The target is a 3-hydroxyacyl-ACP dehydratase from Candidatus Competibacteraceae bacterium, and the chain shown may be one domain of it. Enzymes of this family remove water from a growing fatty acid during its synthesis.

Target sequence: MTEQYCQSCCISSDHPSLAGHFPSNPIVPGVVILDEVMHAVQQAIGLALGSDIPLRISTVKFLAPLRPEQSFVIHFVLHRAKHRIDFQCRCDAHLIAKGVLQLDSL

The site combines an edge strand (Q4 to C9), a helix (E36 to A48), the loop just after it (G50, S51, D52) and nearby strand residues such as H75 and F76. Its surface is mixed: Y5, A44, L47 and F76 are greasy, Q7 and Q43 are polar, and E36 and D52 are acidic.

The binder is a nanobody, numbered here sequentially along its chain.

Starting sequence: QVQLQESGGGLVQAGGSLRLSCAASGTTISDFNFGWYRQAPGKERELVAGINTKGNELYADSVKSRFTISRDNAKNTVYLQMNSLKPEDTAVYYCAARDAKLKNSQYWGQGTQVTVSS

At the start, CDR2 and the framework after it line the edge strand. Binder Y59 pairs backbone to backbone with target C6, binder D61 does the same with Q4, and binder L58 rests on Y5, A44 and F76. From CDR3, binder R98 reaches the loop and forms a salt bridge with D52. Both chains have an L47 and a G50, so the owner is always stated.

No binding was measured in a laboratory: the structures and the effects on binding are all a model's predictions. Each step tests a replacement on the parent sequence, meaning the best design so far.

### Step 1: L58I/Y59F

Problem: Binder L58 and Y59 are neighbours in CDR2, facing the edge strand. Would L58I/Y59F strengthen how the binder grips the target?

Solution: No, it is predicted to weaken the grip. The contacts do not show why: I58 still covers target Y5, A44 and F76, as L58 did, and F59 keeps the backbone pairing with C6. The pair is tested together, so neither replacement can be blamed alone. The parent sequence stays as it was.

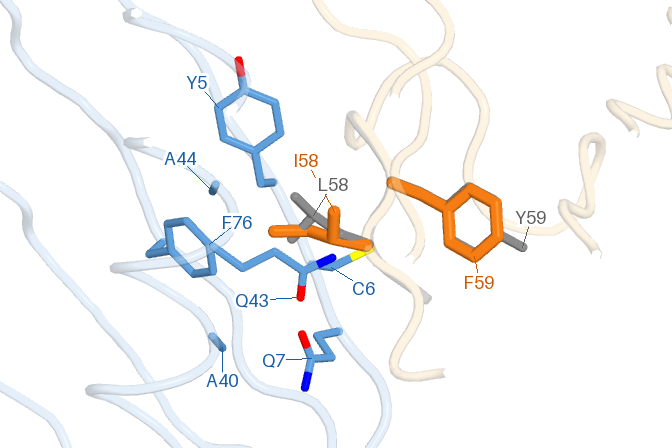
L58I/Y59F beside target residues Y5, C6, A44 and F76, with the old side chains gray, the new ones orange and the target's residues blue. The close-ups each come from a single predicted structure, whose polar contacts are dashed; the text follows the consensus of the predictions, so the two can differ.

### Step 2: F34L

Problem: Binder F34 lies in CDR1, at the margin of the interface. Does F34L sacrifice binding strength?

Solution: Yes, some predicted strength is sacrificed. Phenylalanine makes only slight contact with target L47, and leucine does the same. Elsewhere, binder N56 even gains packing against Q7. The listed contacts therefore leave the loss unexplained, and F34 stays.

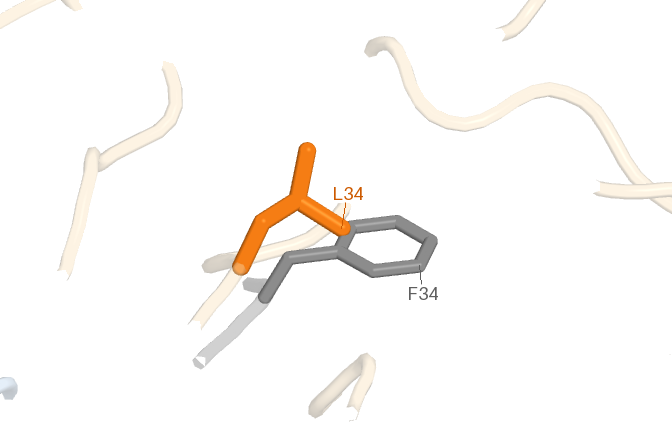
The F34L replacement in CDR1, with no target residue close enough to be drawn.

### Step 3: R98N/N104G

Problem: Both residues belong to CDR3 and face the target's loop. Relative to the parent sequence, is the R98N/N104G variant a tighter or a looser binder?

Solution: Looser, and by a wide margin, in the model's prediction. R98 starts with packing on target G46, L47 and G50, a hydrogen bond to the backbone of G50 and a salt bridge with D52; N104 lightly touches G50, S51 and D52. The variant has no reliable predicted placement, so its new contacts cannot be read. Asparagine carries no charge to pair with D52, which probably contributes, but the two replacements are not separated here. Neither is kept.

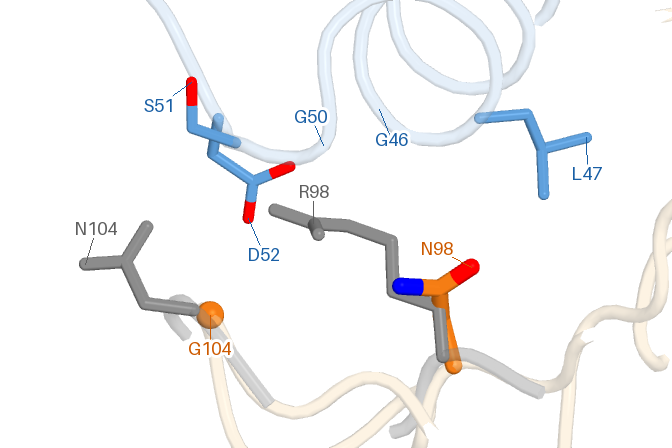
R98N/N104G near target residues G46, L47, G50, S51 and D52.

### Step 4: A100P/Q106M

Problem: These two positions are also in CDR3. A100 has no steady contact with the target, while Q106 lightly touches target G46, L47 and G50. Would A100P/Q106M strengthen how the binder grips the target?

Solution: Yes, it is predicted to strengthen binding. M106 now packs on target L47, a likely benefit of putting a less polar side chain against a greasy one. P100 still has no steady contact. Elsewhere, the backbone of N56 gains a hydrogen bond to Q43, and the R98 side chain moves its hydrogen bond from the backbone of G50 to that of G46. How much each replacement contributes is unknown. Both are carried forward in the new parent sequence.

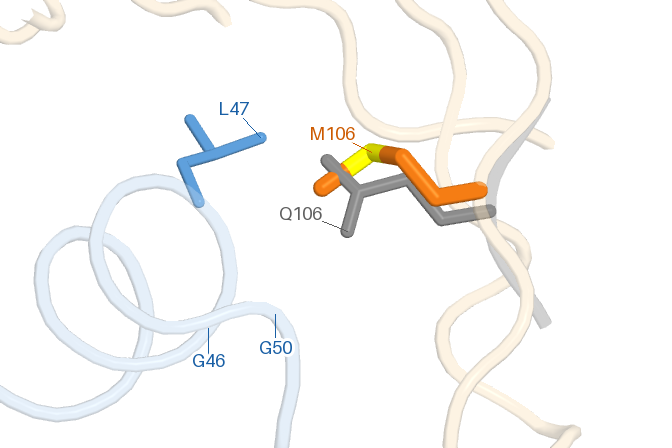
Q106M, from the A100P/Q106M pair, beside target residues G46, L47 and G50.

### Step 5: G35A/L58A

Problem: G35 sits in CDR1, just touching target L47; L58 is the CDR2 residue resting on Y5, A44 and F76. Does G35A/L58A sacrifice binding strength?

Solution: Yes, a great deal of predicted strength is sacrificed. The model gives no dependable placement, so the new contacts are unknown. Alanine is probably too small to fill the greasy patch that L58 covers, though G35A may share the blame. The parent sequence is unchanged.

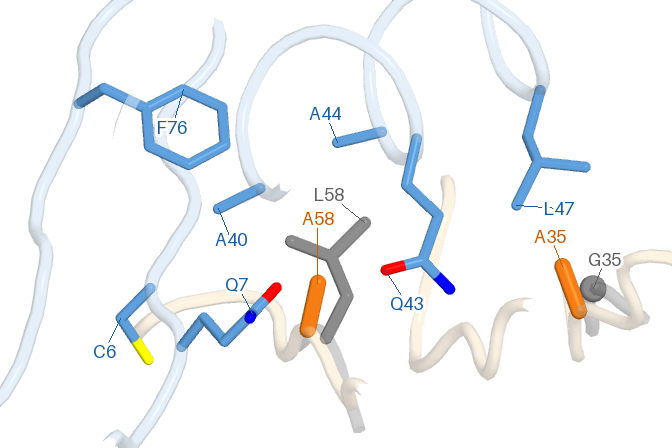
G35A/L58A near target residues Q43, A44, L47 and F76.

### Step 6: G35F/L58V

Problem: The same two positions now receive a large aromatic residue and a slightly shortened greasy one. Relative to the parent sequence, is the G35F/L58V variant a tighter or a looser binder?

Solution: Looser, again by a large predicted margin. No trustworthy placement emerges to show what F35 or V58 touches. Phenylalanine is far bulkier than glycine and may not fit so close to target L47, but the joint test cannot confirm that. Both original residues remain.

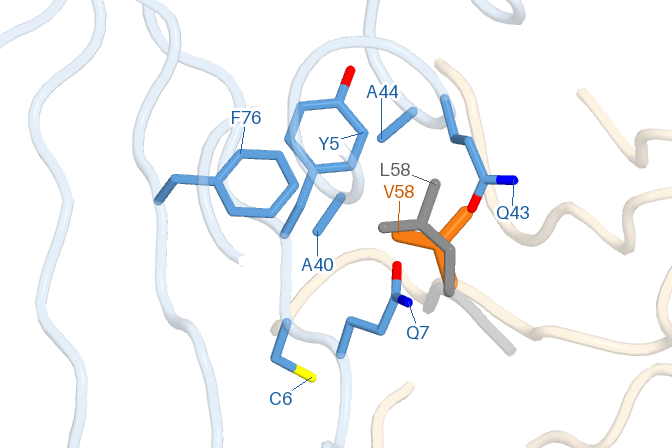
L58V, from the G35F/L58V pair, beside target residues Y5, A44 and F76.

### Step 7: F34H/L58S

Problem: F34 makes its slight contact with target L47 from CDR1, and L58 still covers Y5, A44 and F76. Would F34H/L58S strengthen how the binder grips the target?

Solution: No, it is predicted to weaken the grip severely. The variant's position on the target is too uncertain for its contacts to be read. Serine is small and polar, a likely poor match for the greasy surface under L58. The share due to F34H is unresolved, and neither replacement is kept.

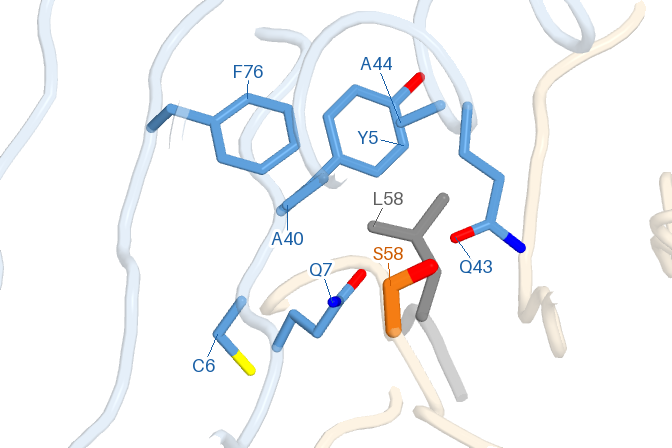
L58S, from the F34H/L58S pair, beside target residues Y5, A44 and F76.

### Step 8: G50P

Problem: Binder G50, in CDR2, lies lightly against target Q43 and L47. Does G50P sacrifice binding strength?

Solution: Yes, predicted strength falls sharply. The model cannot place this variant with confidence, so there are no new contacts to compare. Proline is larger and more rigid than glycine, which may disturb this close-fitting spot. Glycine stays.

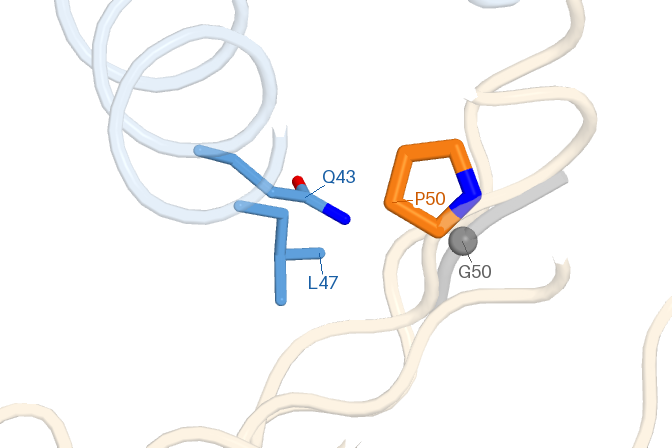
G50P in CDR2 beside target residues Q43 and L47.

### Step 9: N56R

Problem: Binder N56 is in CDR2, where its backbone hydrogen-bonds to target Q43. Relative to the parent sequence, is the N56R variant a tighter or a looser binder?

Solution: Tighter, according to the prediction. R56 keeps the backbone bond to Q43 and adds a salt bridge with target E36, along with packing and a hydrogen bond on Q7. The backbone of neighbouring E57 also gains a hydrogen bond to Q7. Arginine's length and positive charge plausibly suit this polar, acidic corner. N56R joins A100P and Q106M in the parent sequence.

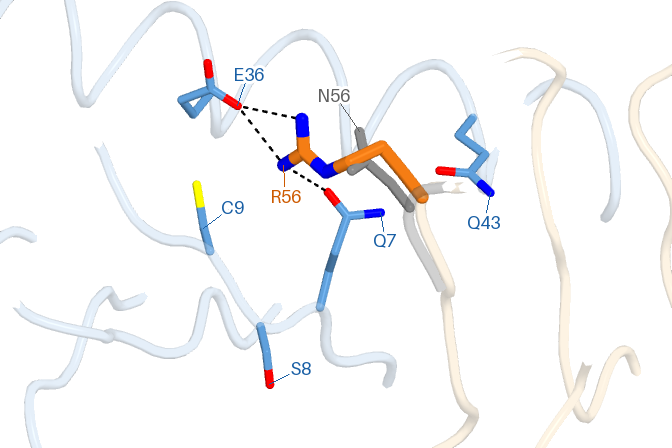
N56R in CDR2 near target residues Q7, E36 and Q43.

### Step 10: N52D

Problem: Binder N52, also in CDR2, packs on target Q43. Would N52D strengthen how the binder grips the target?

Solution: No, predicted binding stays roughly where it was. D52 of the binder still packs on Q43 and gains a hydrogen bond to target H39. Binder R56 now packs on H39 too, but loses its hydrogen bond to Q7. These gains and losses may roughly cancel. The replacement is not carried forward.

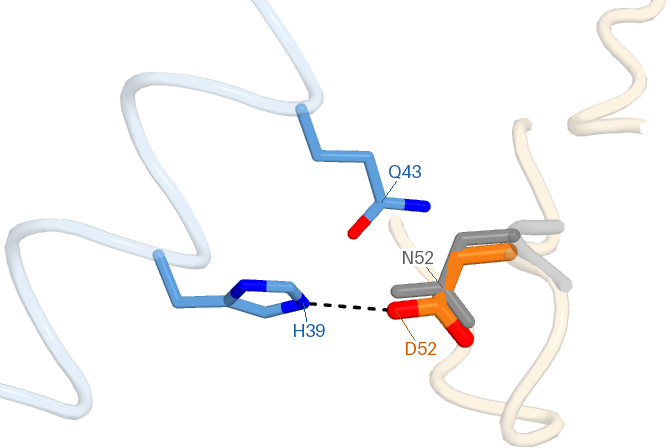
N52D beside target residues H39 and Q43.

### Step 11: N52D/M106L

Problem: The CDR2 replacement N52D returns, joined by a swap of one greasy CDR3 side chain for another. Does N52D/M106L sacrifice binding strength?

Solution: No, predicted strength is preserved. Binder D52 now makes only light contact with Q43, while L106 packs on target G50, where M106 brushed L47 and G50. R56 again gains H39 and loses its hydrogen bond to Q7. Leucine and methionine are both greasy and similar in size, which fits the small effect. The parent sequence stays.

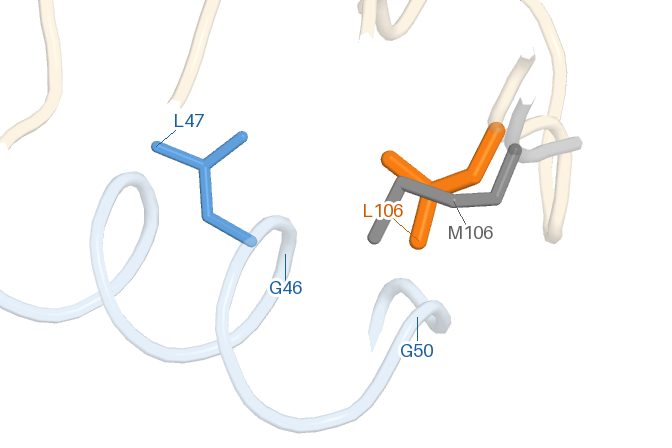
M106L, from the N52D/M106L pair, near target residues G46, L47 and G50.

### Step 12: G35A

Problem: G35A now stands alone, at the CDR1 position that touches target L47. Relative to the parent sequence, is the G35A variant a tighter or a looser binder?

Solution: Looser, in the model's estimate. A35 packs on target L47, yet binder Y37 loses its packing on that same residue, and R98 loses its packing on G46 and S51. Even one extra methyl group may crowd this spot and cost more contact than it adds. G35 is retained.

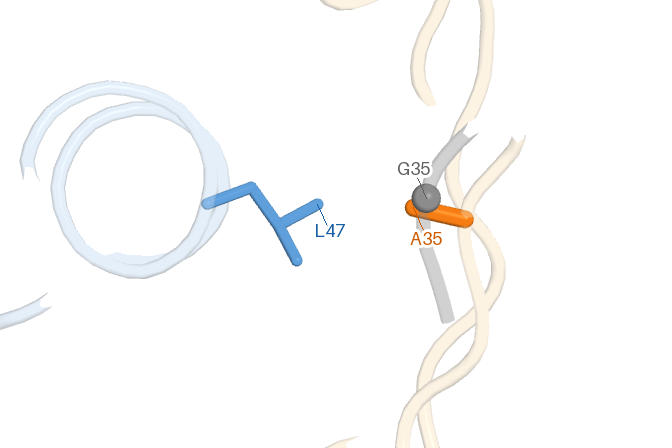
G35A in CDR1 beside target residue L47.

### Step 13: G50K/R98H

Problem: Binder G50 sits by target Q43 and L47. R98, in CDR3, packs on G46 and S51, hydrogen-bonds to the backbone of G46 and forms the salt bridge with D52. Would G50K/R98H strengthen how the binder grips the target?

Solution: No, the grip is predicted to become much weaker. No firm placement is available, so what K50 and H98 touch is unknown. Histidine is shorter than arginine and less reliably charged, a possible handicap opposite D52. G50K may matter as well, and both are set aside.

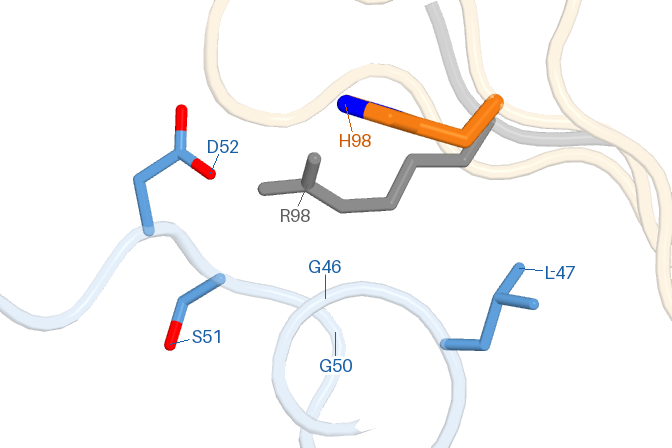
R98H, from the G50K/R98H pair, laid onto the earlier pose near target residues G46, L47, G50, S51 and D52.

### Step 14: M106L

Problem: Here the CDR3 replacement M106L is tried by itself. Does it sacrifice binding strength?

Solution: No, predicted strength is preserved. Light contact with target L47 and G50 becomes packing on G50. Either greasy side chain seems to serve here, and M106 stays in the parent sequence.

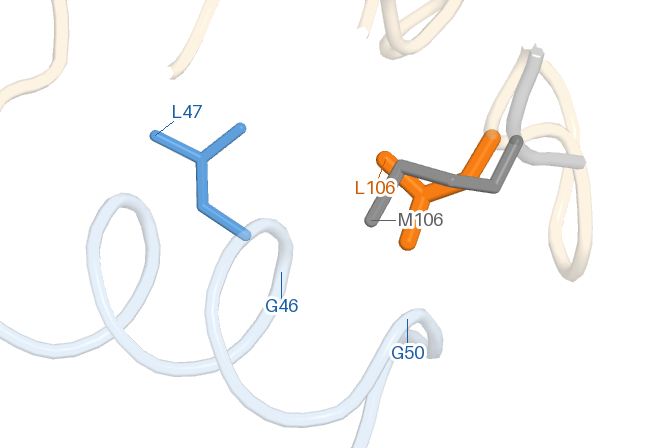
M106L in CDR3 beside target residues G46, L47 and G50.

### Step 15: N52Y

Problem: A large aromatic residue takes the CDR2 position that packs on target Q43. Relative to the parent sequence, is the N52Y variant a tighter or a looser binder?

Solution: Looser, with a large predicted loss. Y52 itself gains contacts: it packs on Q43 and target L47, and its side chain hydrogen-bonds to the backbone of A44. Meanwhile R56 loses its hydrogen bonds to Q7 and Q43, and the backbone of E57 loses its bond to Q7. Tyrosine's bulk may displace this neighbouring stretch. N52 remains.

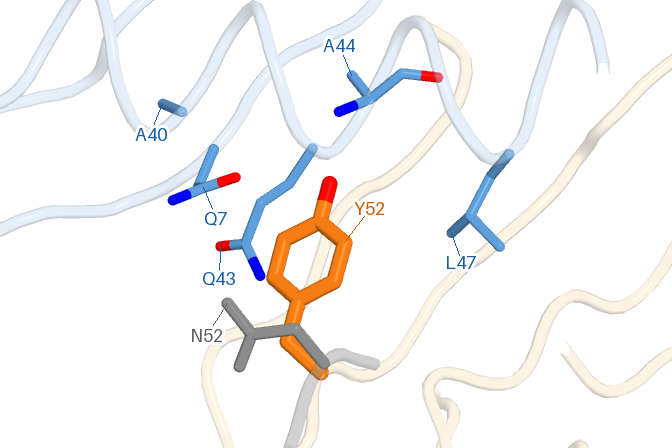
N52Y in CDR2 near target residues Q43, A44 and L47.

### Step 16: N52Y/Y59W

Problem: N52Y is combined with a larger aromatic residue at position 59, where the binder's backbone pairs with C6. Would N52Y/Y59W strengthen how the binder grips the target?

Solution: No, a much weaker grip is predicted. W59 keeps the C6 pairing and packs on C6 and Q7. Y52 touches Q7, Q43 and target L47, with hydrogen bonds to Q7 and the backbone of A44, while N104 gains contacts with S51 and D52. Still, the same R56 and E57 hydrogen bonds disappear. N52Y alone already costs heavily, so the effect of Y59W is unclear. Neither is adopted.

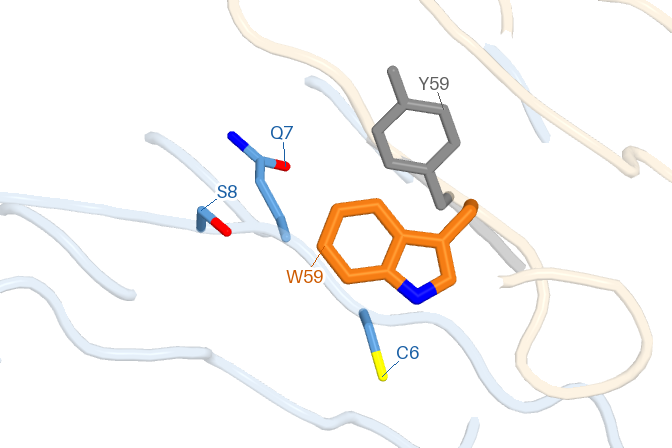
Y59W, from the N52Y/Y59W pair, beside target residues C6, Q7 and S8.

### Step 17: R98G

Problem: This replacement removes the whole side chain from the CDR3 position facing the target's loop. Does R98G sacrifice binding strength?

Solution: Yes, predicted strength drops steeply. G98 has no steady contact with the target, so the salt bridge with D52, the hydrogen bond to the backbone of G46 and the packing on G46 and S51 all go. Losing the charge opposite D52 is a likely cause. R98 is kept.

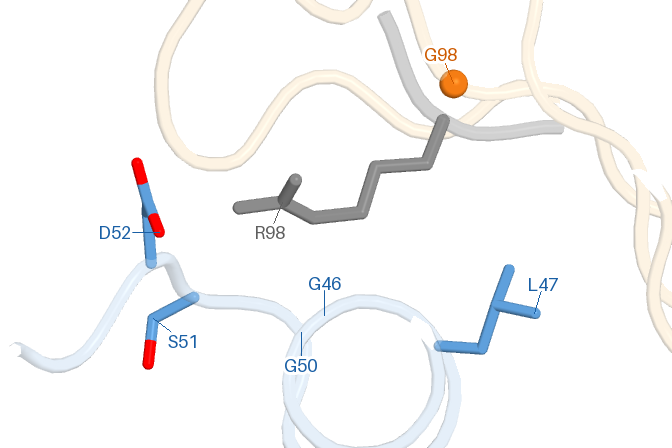
R98G in CDR3 near target residues G46, L47, G50, S51 and D52.

### Step 18: F34L/N52D

Problem: Two replacements seen before, one in CDR1 and one in CDR2, are joined. Relative to the parent sequence, is the F34L/N52D variant a tighter or a looser binder?

Solution: Neither; predicted affinity roughly matches the parent. L34 still only grazes target L47, and binder D52 packs on Q43. R56 once more trades its hydrogen bond to Q7 for packing on H39. The loss seen with F34L in the starting sequence does not reappear, and the contacts do not say why. The parent sequence is unchanged.

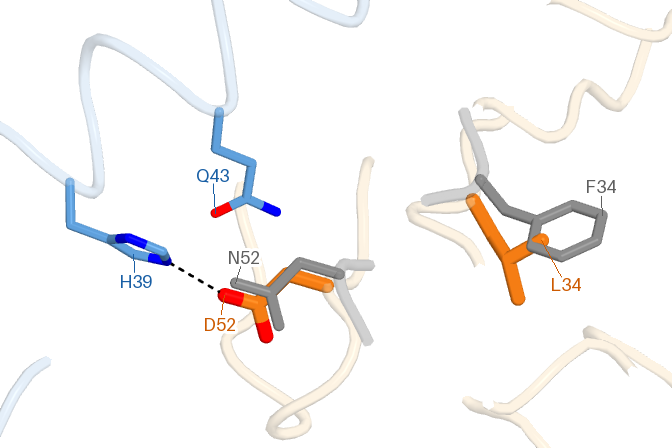
F34L/N52D near target residues H39 and Q43.

### Step 19: Y59I/R98T

Problem: One replacement lies on the edge strand in CDR2, the other at the loop in CDR3. Would Y59I/R98T strengthen how the binder grips the target?

Solution: No, the predicted grip is far weaker. I59 keeps the backbone pairing with C6, but T98 only skims target L47 and loses R98's salt bridge and hydrogen bond. Threonine is short and uncharged, so it probably cannot replace arginine opposite D52. Y59I may add to the loss. Both are rejected.

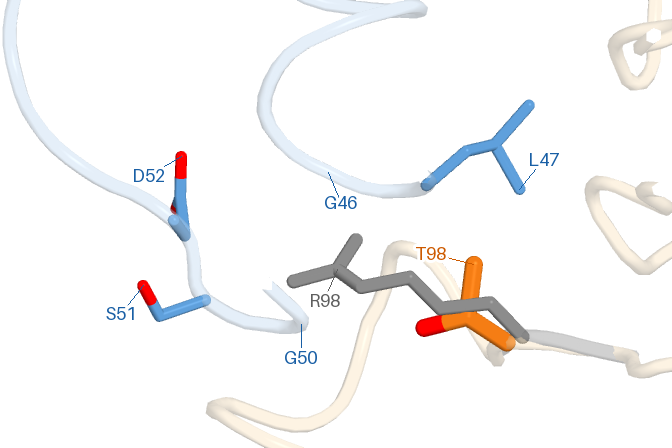
R98T, from the Y59I/R98T pair, near target residues G46, L47, G50, S51 and D52.

### The final sequence

The best design carries A100P, Q106M and N56R, and is predicted to bind far better than the starting sequence.

Final sequence: QVQLQESGGGLVQAGGSLRLSCAASGTTISDFNFGWYRQAPGKERELVAGINTKGRELYADSVKSRFTISRDNAKNTVYLQMNSLKPEDTAVYYCAARDPKLKNSMYWGQGTQVTVSS

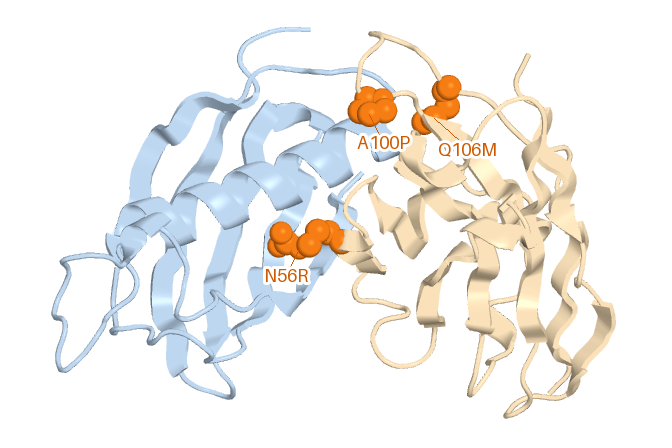
The whole final complex, with the target pale blue, the binder pale orange and the side chains that differ from the start shown as orange spheres.

### What this target wants from a binder

The predictions favor a long, positively charged side chain at two binder positions. R98 answers D52 in the target's loop: glycine alone is very costly there, and asparagine, histidine and threonine also fare badly, each with a partner replacement. R56 answers E36 and Q7 at the other end of the site.

Between them, position 58 seems to want a full-sized greasy side chain over Y5, A44 and F76. Isoleucine, valine, alanine and serine all accompany predicted losses, but always alongside another replacement, so this lesson is probable rather than isolated. Position 106 accepts methionine or leucine about equally; the gain over glutamine came together with A100P.

Position 52 favors a small polar residue. Asparagine and aspartate are nearly equivalent, while tyrosine is best avoided, even though it makes new contacts of its own. Glycine is the safer choice at 35 and 50: G35A and G50P each lose predicted strength alone, and larger residues do poorly in combination.

Two positions stay open. F34L costs strength in one setting and not in another, and replacements at Y59 are never tested alone, although its backbone pairing with C6 survives wherever it can be seen. The framework contacts from Y37, binder L47, A60, D61 and K64 are never varied, so keeping them is simply the cautious course.